# Fitting a minibinder to an acidic Paraglomus surface

How can a small protein grip a surface that water already solvates well? This site on 8525_t:CDS:1, from Paraglomus, presents acidic helices, a few arginines and a loop with exposed backbone groups. A binder must compensate for the water it displaces from them.

Target sequence, possibly one domain of the protein: MATITLITTANIPDDLISELSDIGKRRFCQQRSRVQVICTKSDHMMFNDDSARPSFVLYVNAINLDSLIKPEKQETVRMFTECLTNYPGFDQDRGYVLLGDPGQNNWGLSGDLIPDDRNVRQRDVRQNDDVVIR

Starting minibinder, 88 residues: GERVLIRREALRRFKRAAYEYLEEQKGGELSPESAAAVRAQLRAIQRNYIPVGDHVVLSAEVLDEAIAVMREHLPPEVAARIISLLRS

Predicted starting complex, target first:
């Protein structure tokens, strides 16, 4: 479960929306497509006393994001930052990527809180990767 | 299949140059079909790459298909320039 919100003065192409969704699915939703991407073009934004150049904020909220160790959070930030900077008008130094974990008890779907998944541990994906990288 | 190791900065420059060209060509001479074919390959890369430090691992098949589609659908000089960024 994840919701990703981009607010920016830069142009927002459809490919960016799709790639943000793909990252969210890869990082937070292995078998379920319950990733929301919200992109909003702002008319006005100032970042570090500069309102002329484009800037952004990206909010990444996902269940269990706080269970990631710092290197995993760093990789998540790096993937989203690189995704944005694939596009004209996005500069990695002109915005924030913010990671949040509302928790299952603070996340509603269909009028209910999402279920505690601690009782569904035996459905792990055994990535028995014979990853031979050359 | 065979795996390819690419510098993350090289992949980023490659994708940025490709998306910049596609954006410039909205309403231009590039057909919507050609633009869609190239976009599909860029998304295939995004779905399949594995980050490892300052590099990514990508299947050679995924990369070769993306290169082939770009050469088929983009002007030769544009395709050559964008593809060359993978070695940057």
């Amino acid at each position: 479960m994840a919701t990703i919100t981009l607010i920016t003065t830069a142009n927002i192409p459809d490919d960016l929306i799709s790639e943000l969704s793909d990252i969210g699915k890869r990082r937070f939703c292995q078998q379920r497509s319950r990733v929301q991407v919200i992109c909003t073009k702002s008319d006005h934004m100032m970042f570090n006393d500069d309102s002329a150049r484009p800037s952004f904020v990206l909010y990444v909220n996902a269940i269990n994001l706080d269970s990631l160790i710092k290197p995993e959070k760093q990789e998540t930030v790096r993937m989203f930052t690189e995704c944005l900077t694939n596009y004209p008008g996005f500069d990695q130094d002109r915005g924030y990527v913010l990671l949040g974990d509302p928790g299952q008890n603070n996340w509603g779907l269909s009028g209910d809180l999402i279920p505690d998944d601690r009782n569904v541990r035996q459905r792990d994906v055994r990535q028995n990767d014979d990853v031979v990288i050359r | 299949g065979e795996r390819v190791l690419i510098r993350r900065e090289a992949l980023r420059r490659f994708k940025r140059a490709a998306y910049e060209y596609l954006e410039e060509q909205k309403g231009g001479e590039l057909s919507p079909e050609s633009a869609a074919a190239v976009r599909a390959q860029l998304r295939a890369i995004q779905r399949n790459y594995i980050p490892v430090g300052d590099h990514v691992v990508l299947s050679a098949e995924v990369l070769d298909e993306a290169i082939a589609v770009m050469r088929e659908h983009l002007p030769p000089e544009v395709a050559a320039r964008i593809i060359s960024l993978l070695r940057s």

All structures and binding changes here are computed, not measured. Each trial edits the binder that is the running best, beginning with this one.

## 1. What does K15R do in helix 1?

Result: Predicted affinity is essentially unchanged, and the starting design stays. Arginine preserves lysine's salt bridge to target E19 but gives up its packing against target N86. Either positive side chain appears adequate in this setting.

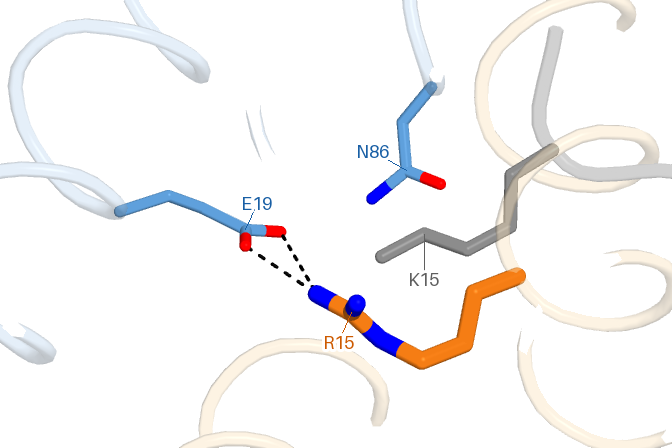
K15R near target E19 and N86, with the old side chain gray, the new one orange and target residues blue. Dashes in these pictures mark polar contacts in a single prediction; the discussion ignores those that don't recur across predictions.

## 2. How does R43L fare in helix 2?

Result: It ranks lower and is dropped. Binder R43 only grazes target S18 and E19, yet the leucine variant cannot be placed reliably. Losing a positive charge beside an acidic helix may matter more than those slight contacts suggest.

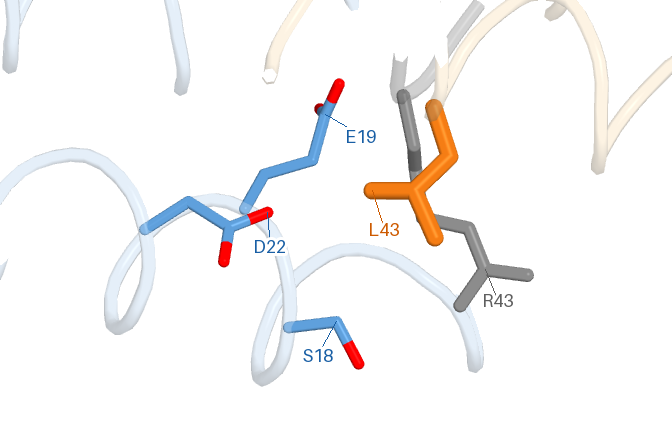
R43L beside target S18, E19 and D22.

## 3. What follows from Q46A + Y49H?

Result: Predicted affinity increases greatly, making this the running best. In helix 2, alanine retains glutamine's packing against target E19 and its backbone hydrogen bond to target R26. In the following loop, histidine only brushes R26, where tyrosine made a backbone hydrogen bond.

Elsewhere, binder R16 gains a hydrogen bond to the backbone of target Y87 and packs against Y87 and P88, although other contacts lapse. Smaller side chains may let the binder settle toward that target loop, but neither edit can be credited alone.

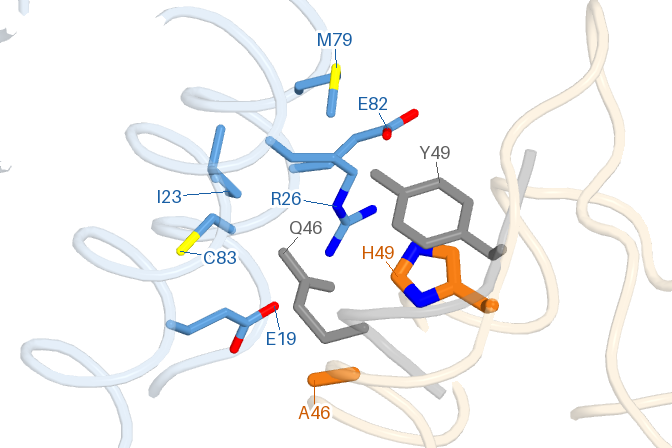
Q46A + Y49H amid target E19, I23, R26 and M79.

## 4. What happens with R8E + E20K?

Result: The calculation strongly disfavors the pair, and it is discarded. These edits reverse charges on helix 1, where R8 formed salt bridges with target E75 and E82 and E20 lay against target P88. No dependable complex emerges. Repulsion between the new glutamate and those target acids is a plausible contributor.

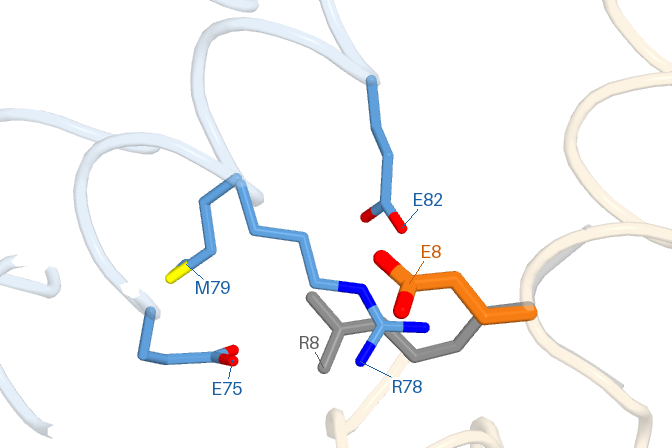
R8E laid onto the earlier pose, near target E75, R78 and E82.

## 5. What does K15R do alongside Q46A + Y49H?

Result: It ranks higher and joins the running best. Arginine now keeps both the salt bridge to target E19 and the packing against target N86. Binder Y19 gains contact with target P88 while losing a hydrogen bond to target Y87. The same edit was neutral in trial 1, so its value evidently depends on the surrounding sequence.

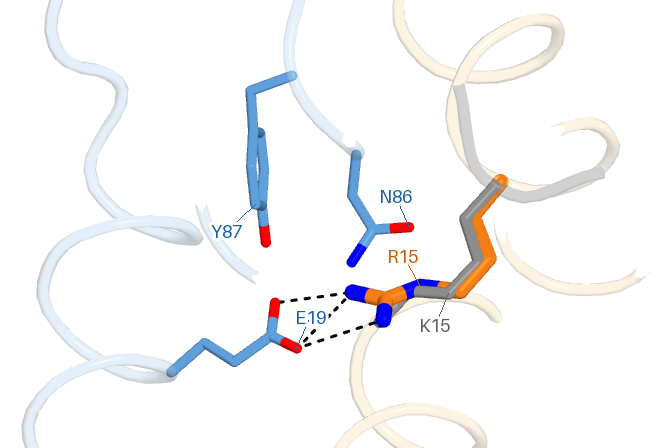
K15R beside target E19, N86 and Y87.

## 6. How does I82V fare in helix 4?

Result: The ranking holds about level, and isoleucine stays. Neither side chain touches the target steadily, so trimming a methyl group here appears to matter little, even though binder R39 gains a salt bridge to target D15.

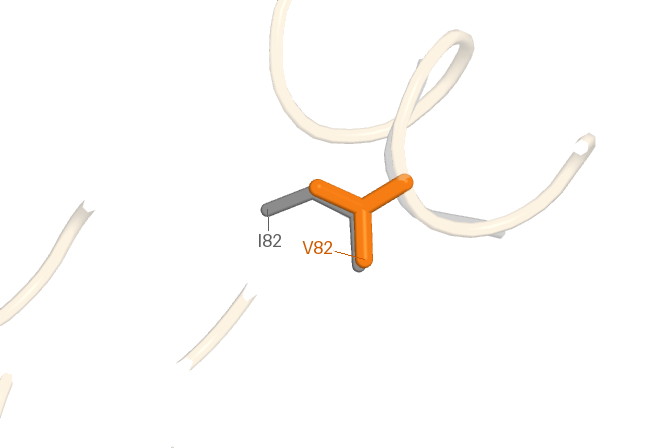
I82V, with no target residue close enough to draw.

## 7. What comes of R12P + R47L?

Result: Predicted affinity decreases sharply, so neither edit is kept. R12 in helix 1 packed against target T85 and hydrogen-bonded to its backbone, while R47 in helix 2 made a backbone hydrogen bond to target R26. The variant finds no reliable placement. Proline lacks a backbone NH and may distort helix 1, though the leucine could also contribute.

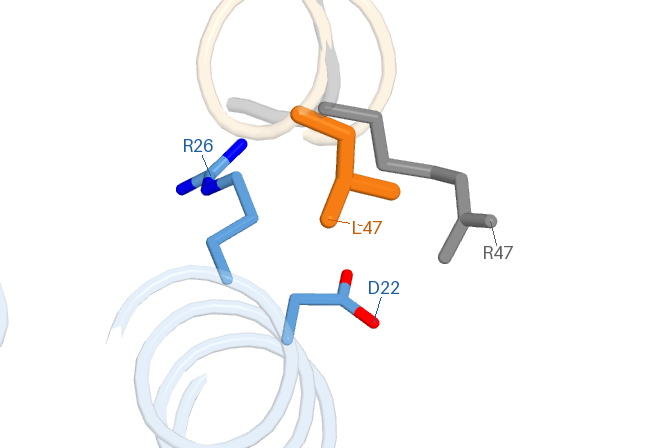
R47L laid onto the earlier pose, near target D22 and R26.

## 8. What is the effect of R16K + A46V?

Result: The variant ranks far lower and is set aside. R16 in helix 1 bonded to the backbone of target T85, Y87 and F90 and paired with target D91. The binder now sits differently: lysine merely skims target I69, and position 46 leaves target E19 for R27, L68 and E72. Lost hydrogen bonds, valine's branched bulk or both could drive the move.

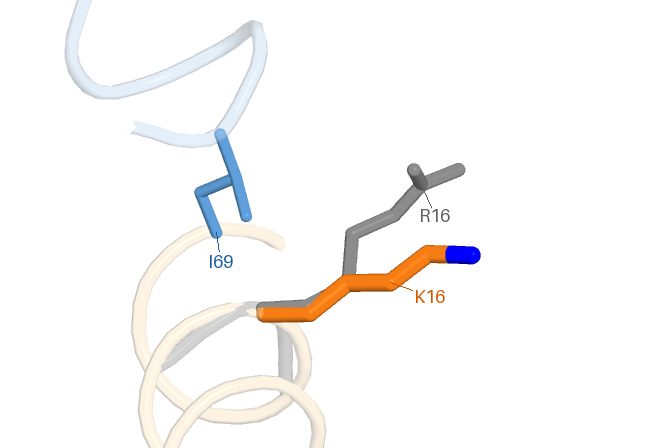
R16K near target I69, with the old binder laid onto the new pose.

## 9. How does R8Y + R15A compare?

Result: It is heavily disfavored by the calculation and goes no further. Neutral side chains cannot reproduce the salt bridges from binder R8 to target E75 and E82, or from binder R15 to target E19. That combined loss may explain why no convincing bound arrangement appears.

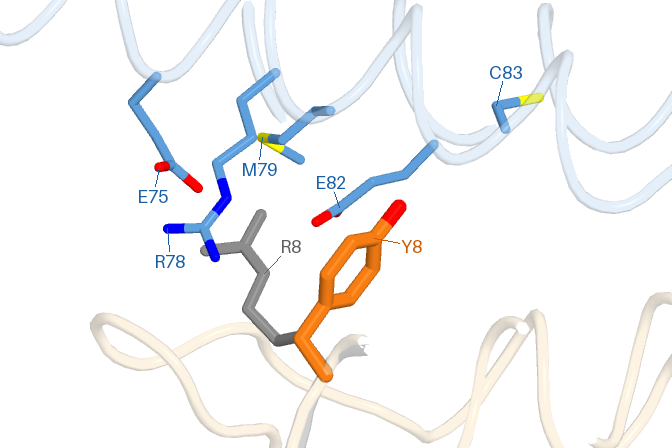
R8Y laid onto the earlier pose, near target E75, R78 and E82.

## 10. What does V56T + E72R change?

Result: The calculation favors the pair, and both edits carry forward. Position 56 in strand 3 and position 72 in helix 3 have no lasting target contact before or after. Binder R8 gains packing against target E82, and binder Y19 recovers its hydrogen bond to target Y87. A more positive overall charge might suit this acidic target, but direct contacts at the edited positions offer no explanation.

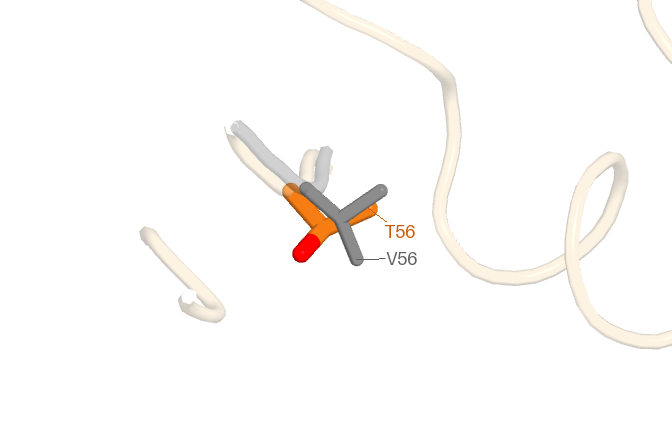
V56T, with no target residue near enough to show.

## 11. What happens with R12H in helix 1?

Result: Predicted affinity decreases, and arginine stays. Histidine still packs against target T85, but replaces the bond to its backbone with hydrogen bonds to its side chain and to the backbone of target E82. Meanwhile, binder R16 loses its salt bridge to target D91 and binder Y19 leaves target P88. Those losses may outweigh the new contacts.

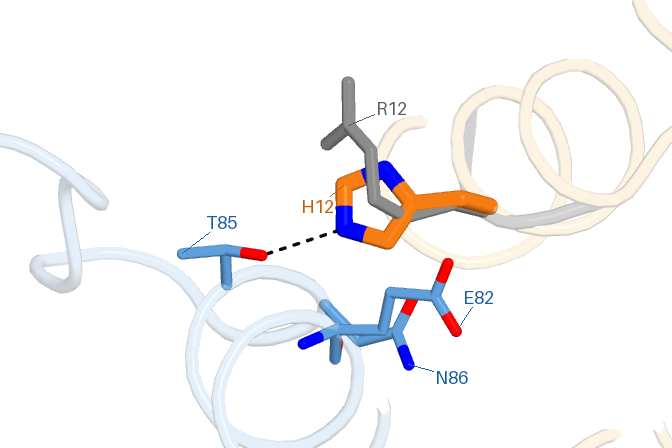
R12H near target E82, T85 and N86, with the old binder laid onto the new pose.

## 12. What follows from R16D + P51R?

Result: The pair ranks much lower and is dropped. Aspartate cannot donate arginine's hydrogen bonds to the target loop and would probably repel target D91. P51 in binder strand 2 had only glancing contact with target E75, but replacing it could alter the local shape. With no trustworthy pose, these effects remain conjecture.

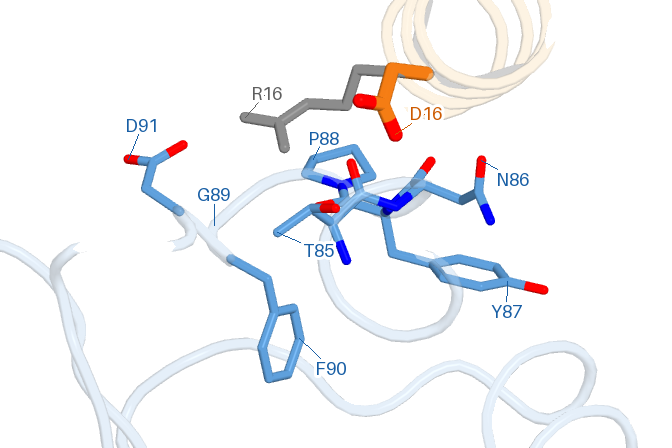
R16D laid onto the earlier pose, beside target T85 through D91.

## 13. How does E20I + E23L fare in helix 1?

Result: Predicted affinity decreases steeply, so both glutamates remain. Isoleucine keeps the contact with target P88, and leucine packs against target P13 and P88, where glutamate hardly reached the surface. However, binder R8, R12 and R16 each lose some packing. The added hydrophobic contact may come at the expense of seating these arginines.

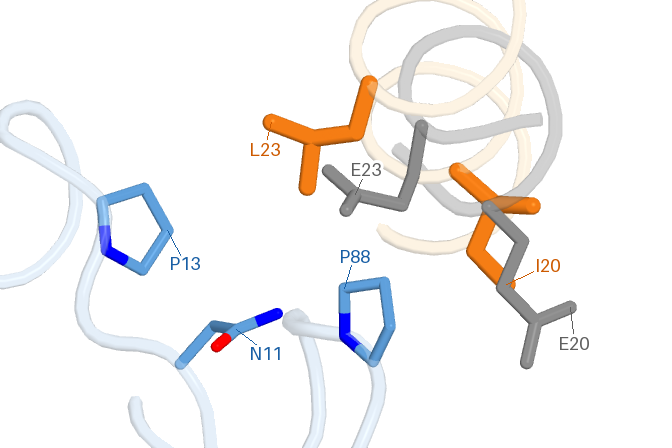
E20I + E23L near target N11, P13 and P88.

## 14. What is the effect of R15M?

Result: The calculation disfavors it, and arginine is retained. Methionine still lies against target N86 but cannot form the salt bridge to target E19. Binder Y19 also loses its hold on target D15. Since lysine and arginine both make that bridge, positive charge seems to matter here beyond side-chain length.

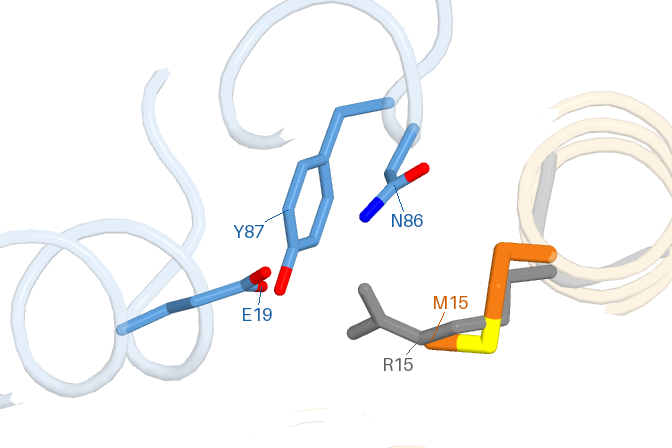
R15M beside target E19, N86 and Y87.

## 15. What comes of R16K + E33R?

Result: It ranks far below the running best and is discarded. Lysine keeps only the packing against target N86, losing arginine's backbone hydrogen bonds and its salt bridge to target D91. Position 33 in helix 2 makes no steady contact either way. This suggests that position 16 needs arginine's broad guanidinium group as well as its charge, although R16K is not tested alone.

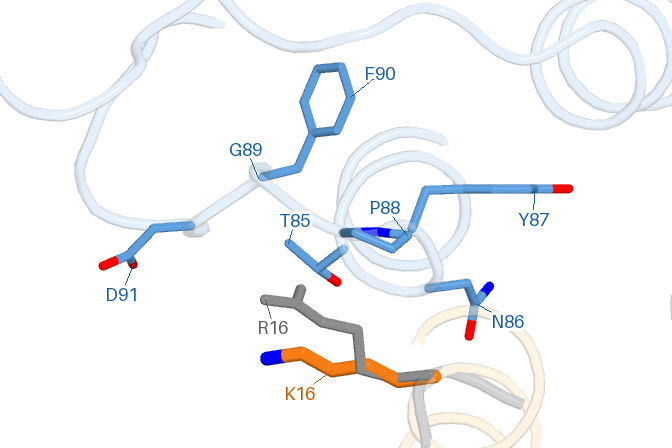
R16K beside target T85 through D91.

## 16. What does R8H do?

Result: Predicted affinity decreases greatly, and the edit is not kept. Arginine spanned target E75 and E82 while packing against target R78 despite their like charges. With histidine, the binder's placement becomes uncertain. A shorter, mostly neutral side chain probably cannot bridge those acids, consistent with the earlier pairs that put glutamate or tyrosine here.

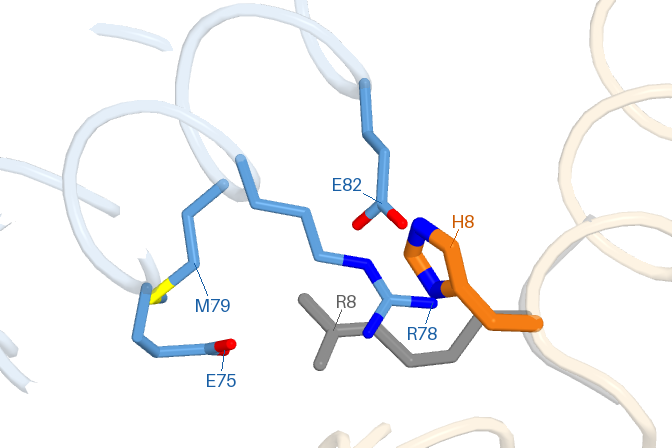
R8H laid onto the earlier pose, near target E75, R78 and E82.

## 17. How does E20Y + D54E compare?

Result: The calculation strongly disfavors it, leaving the running best unchanged. Tyrosine adds packing against target Y87 to that on P88, and the longer acid at loop position 54 keeps the salt bridge to target R78. Yet the binder shifts: its R12 loses target T85, and its R16 loses the backbone bond to target Y87. Either larger side chain might push helix 1 out of register.

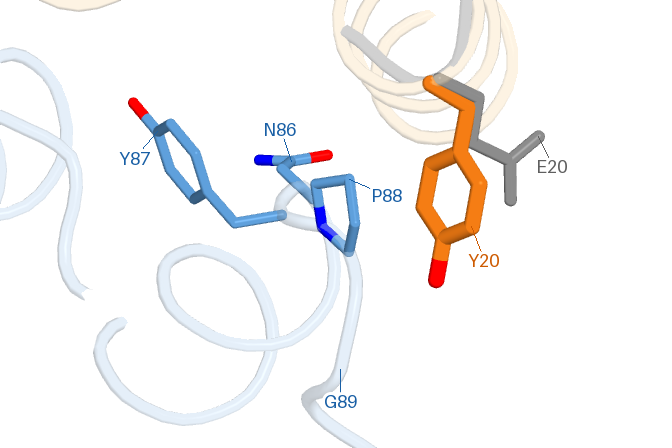
E20Y near target N86, Y87, P88 and G89, with the old binder laid onto the new pose.

## Which design ranks highest?

The design from trial 10, carrying K15R + Q46A + Y49H + V56T + E72R, ranks far above the start and has a confidently predicted interface.

Final sequence: GERVLIRREALRRFRRAAYEYLEEQKGGELSPESAAAVRAQLRAIARNHIPVGDHTVLSAEVLDEAIAVMRRHLPPEVAARIISLLRS

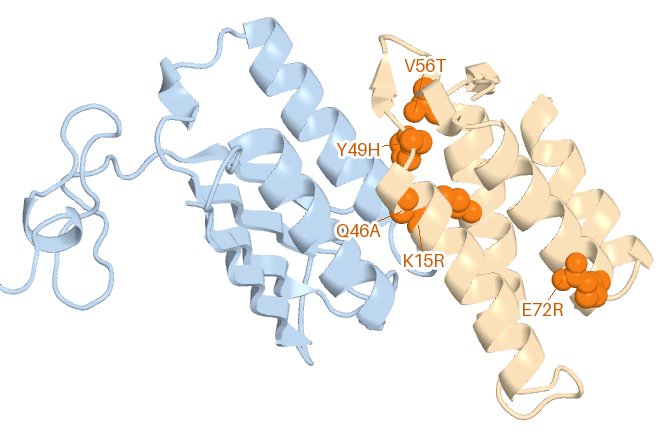
The final complex, with the target pale blue, the binder pale orange and side chains that differ from the start as orange spheres.

## What does this target want from a binder?

The predictions favor a row of arginines along binder helix 1. R8 bridges target E75 and E82, R12 holds the backbone of target T85, and R15 pairs with target E19. R16 bonds to the backbone of target T85, Y87 and F90 and pairs with target D91. Further along, binder Y19 supplies an aromatic ring and hydrogen bonds at target D15 and Y87, while binder E20 rests on target P88.

Around this helix, complementary charges appear useful: binder R43 meets target D15, and binder D54 meets target R78. The calculation also favors the smaller A46 and H49 together, and T56 with R72 away from the interface.

The predictions argue against neutralizing, reversing or shortening the interface arginines. Proline in helix 1 and hydrophobic replacements at binder positions 20 and 23 are also disfavored, though only tested in paired edits. Extra packing brings no predicted benefit when the arginine contacts loosen with it.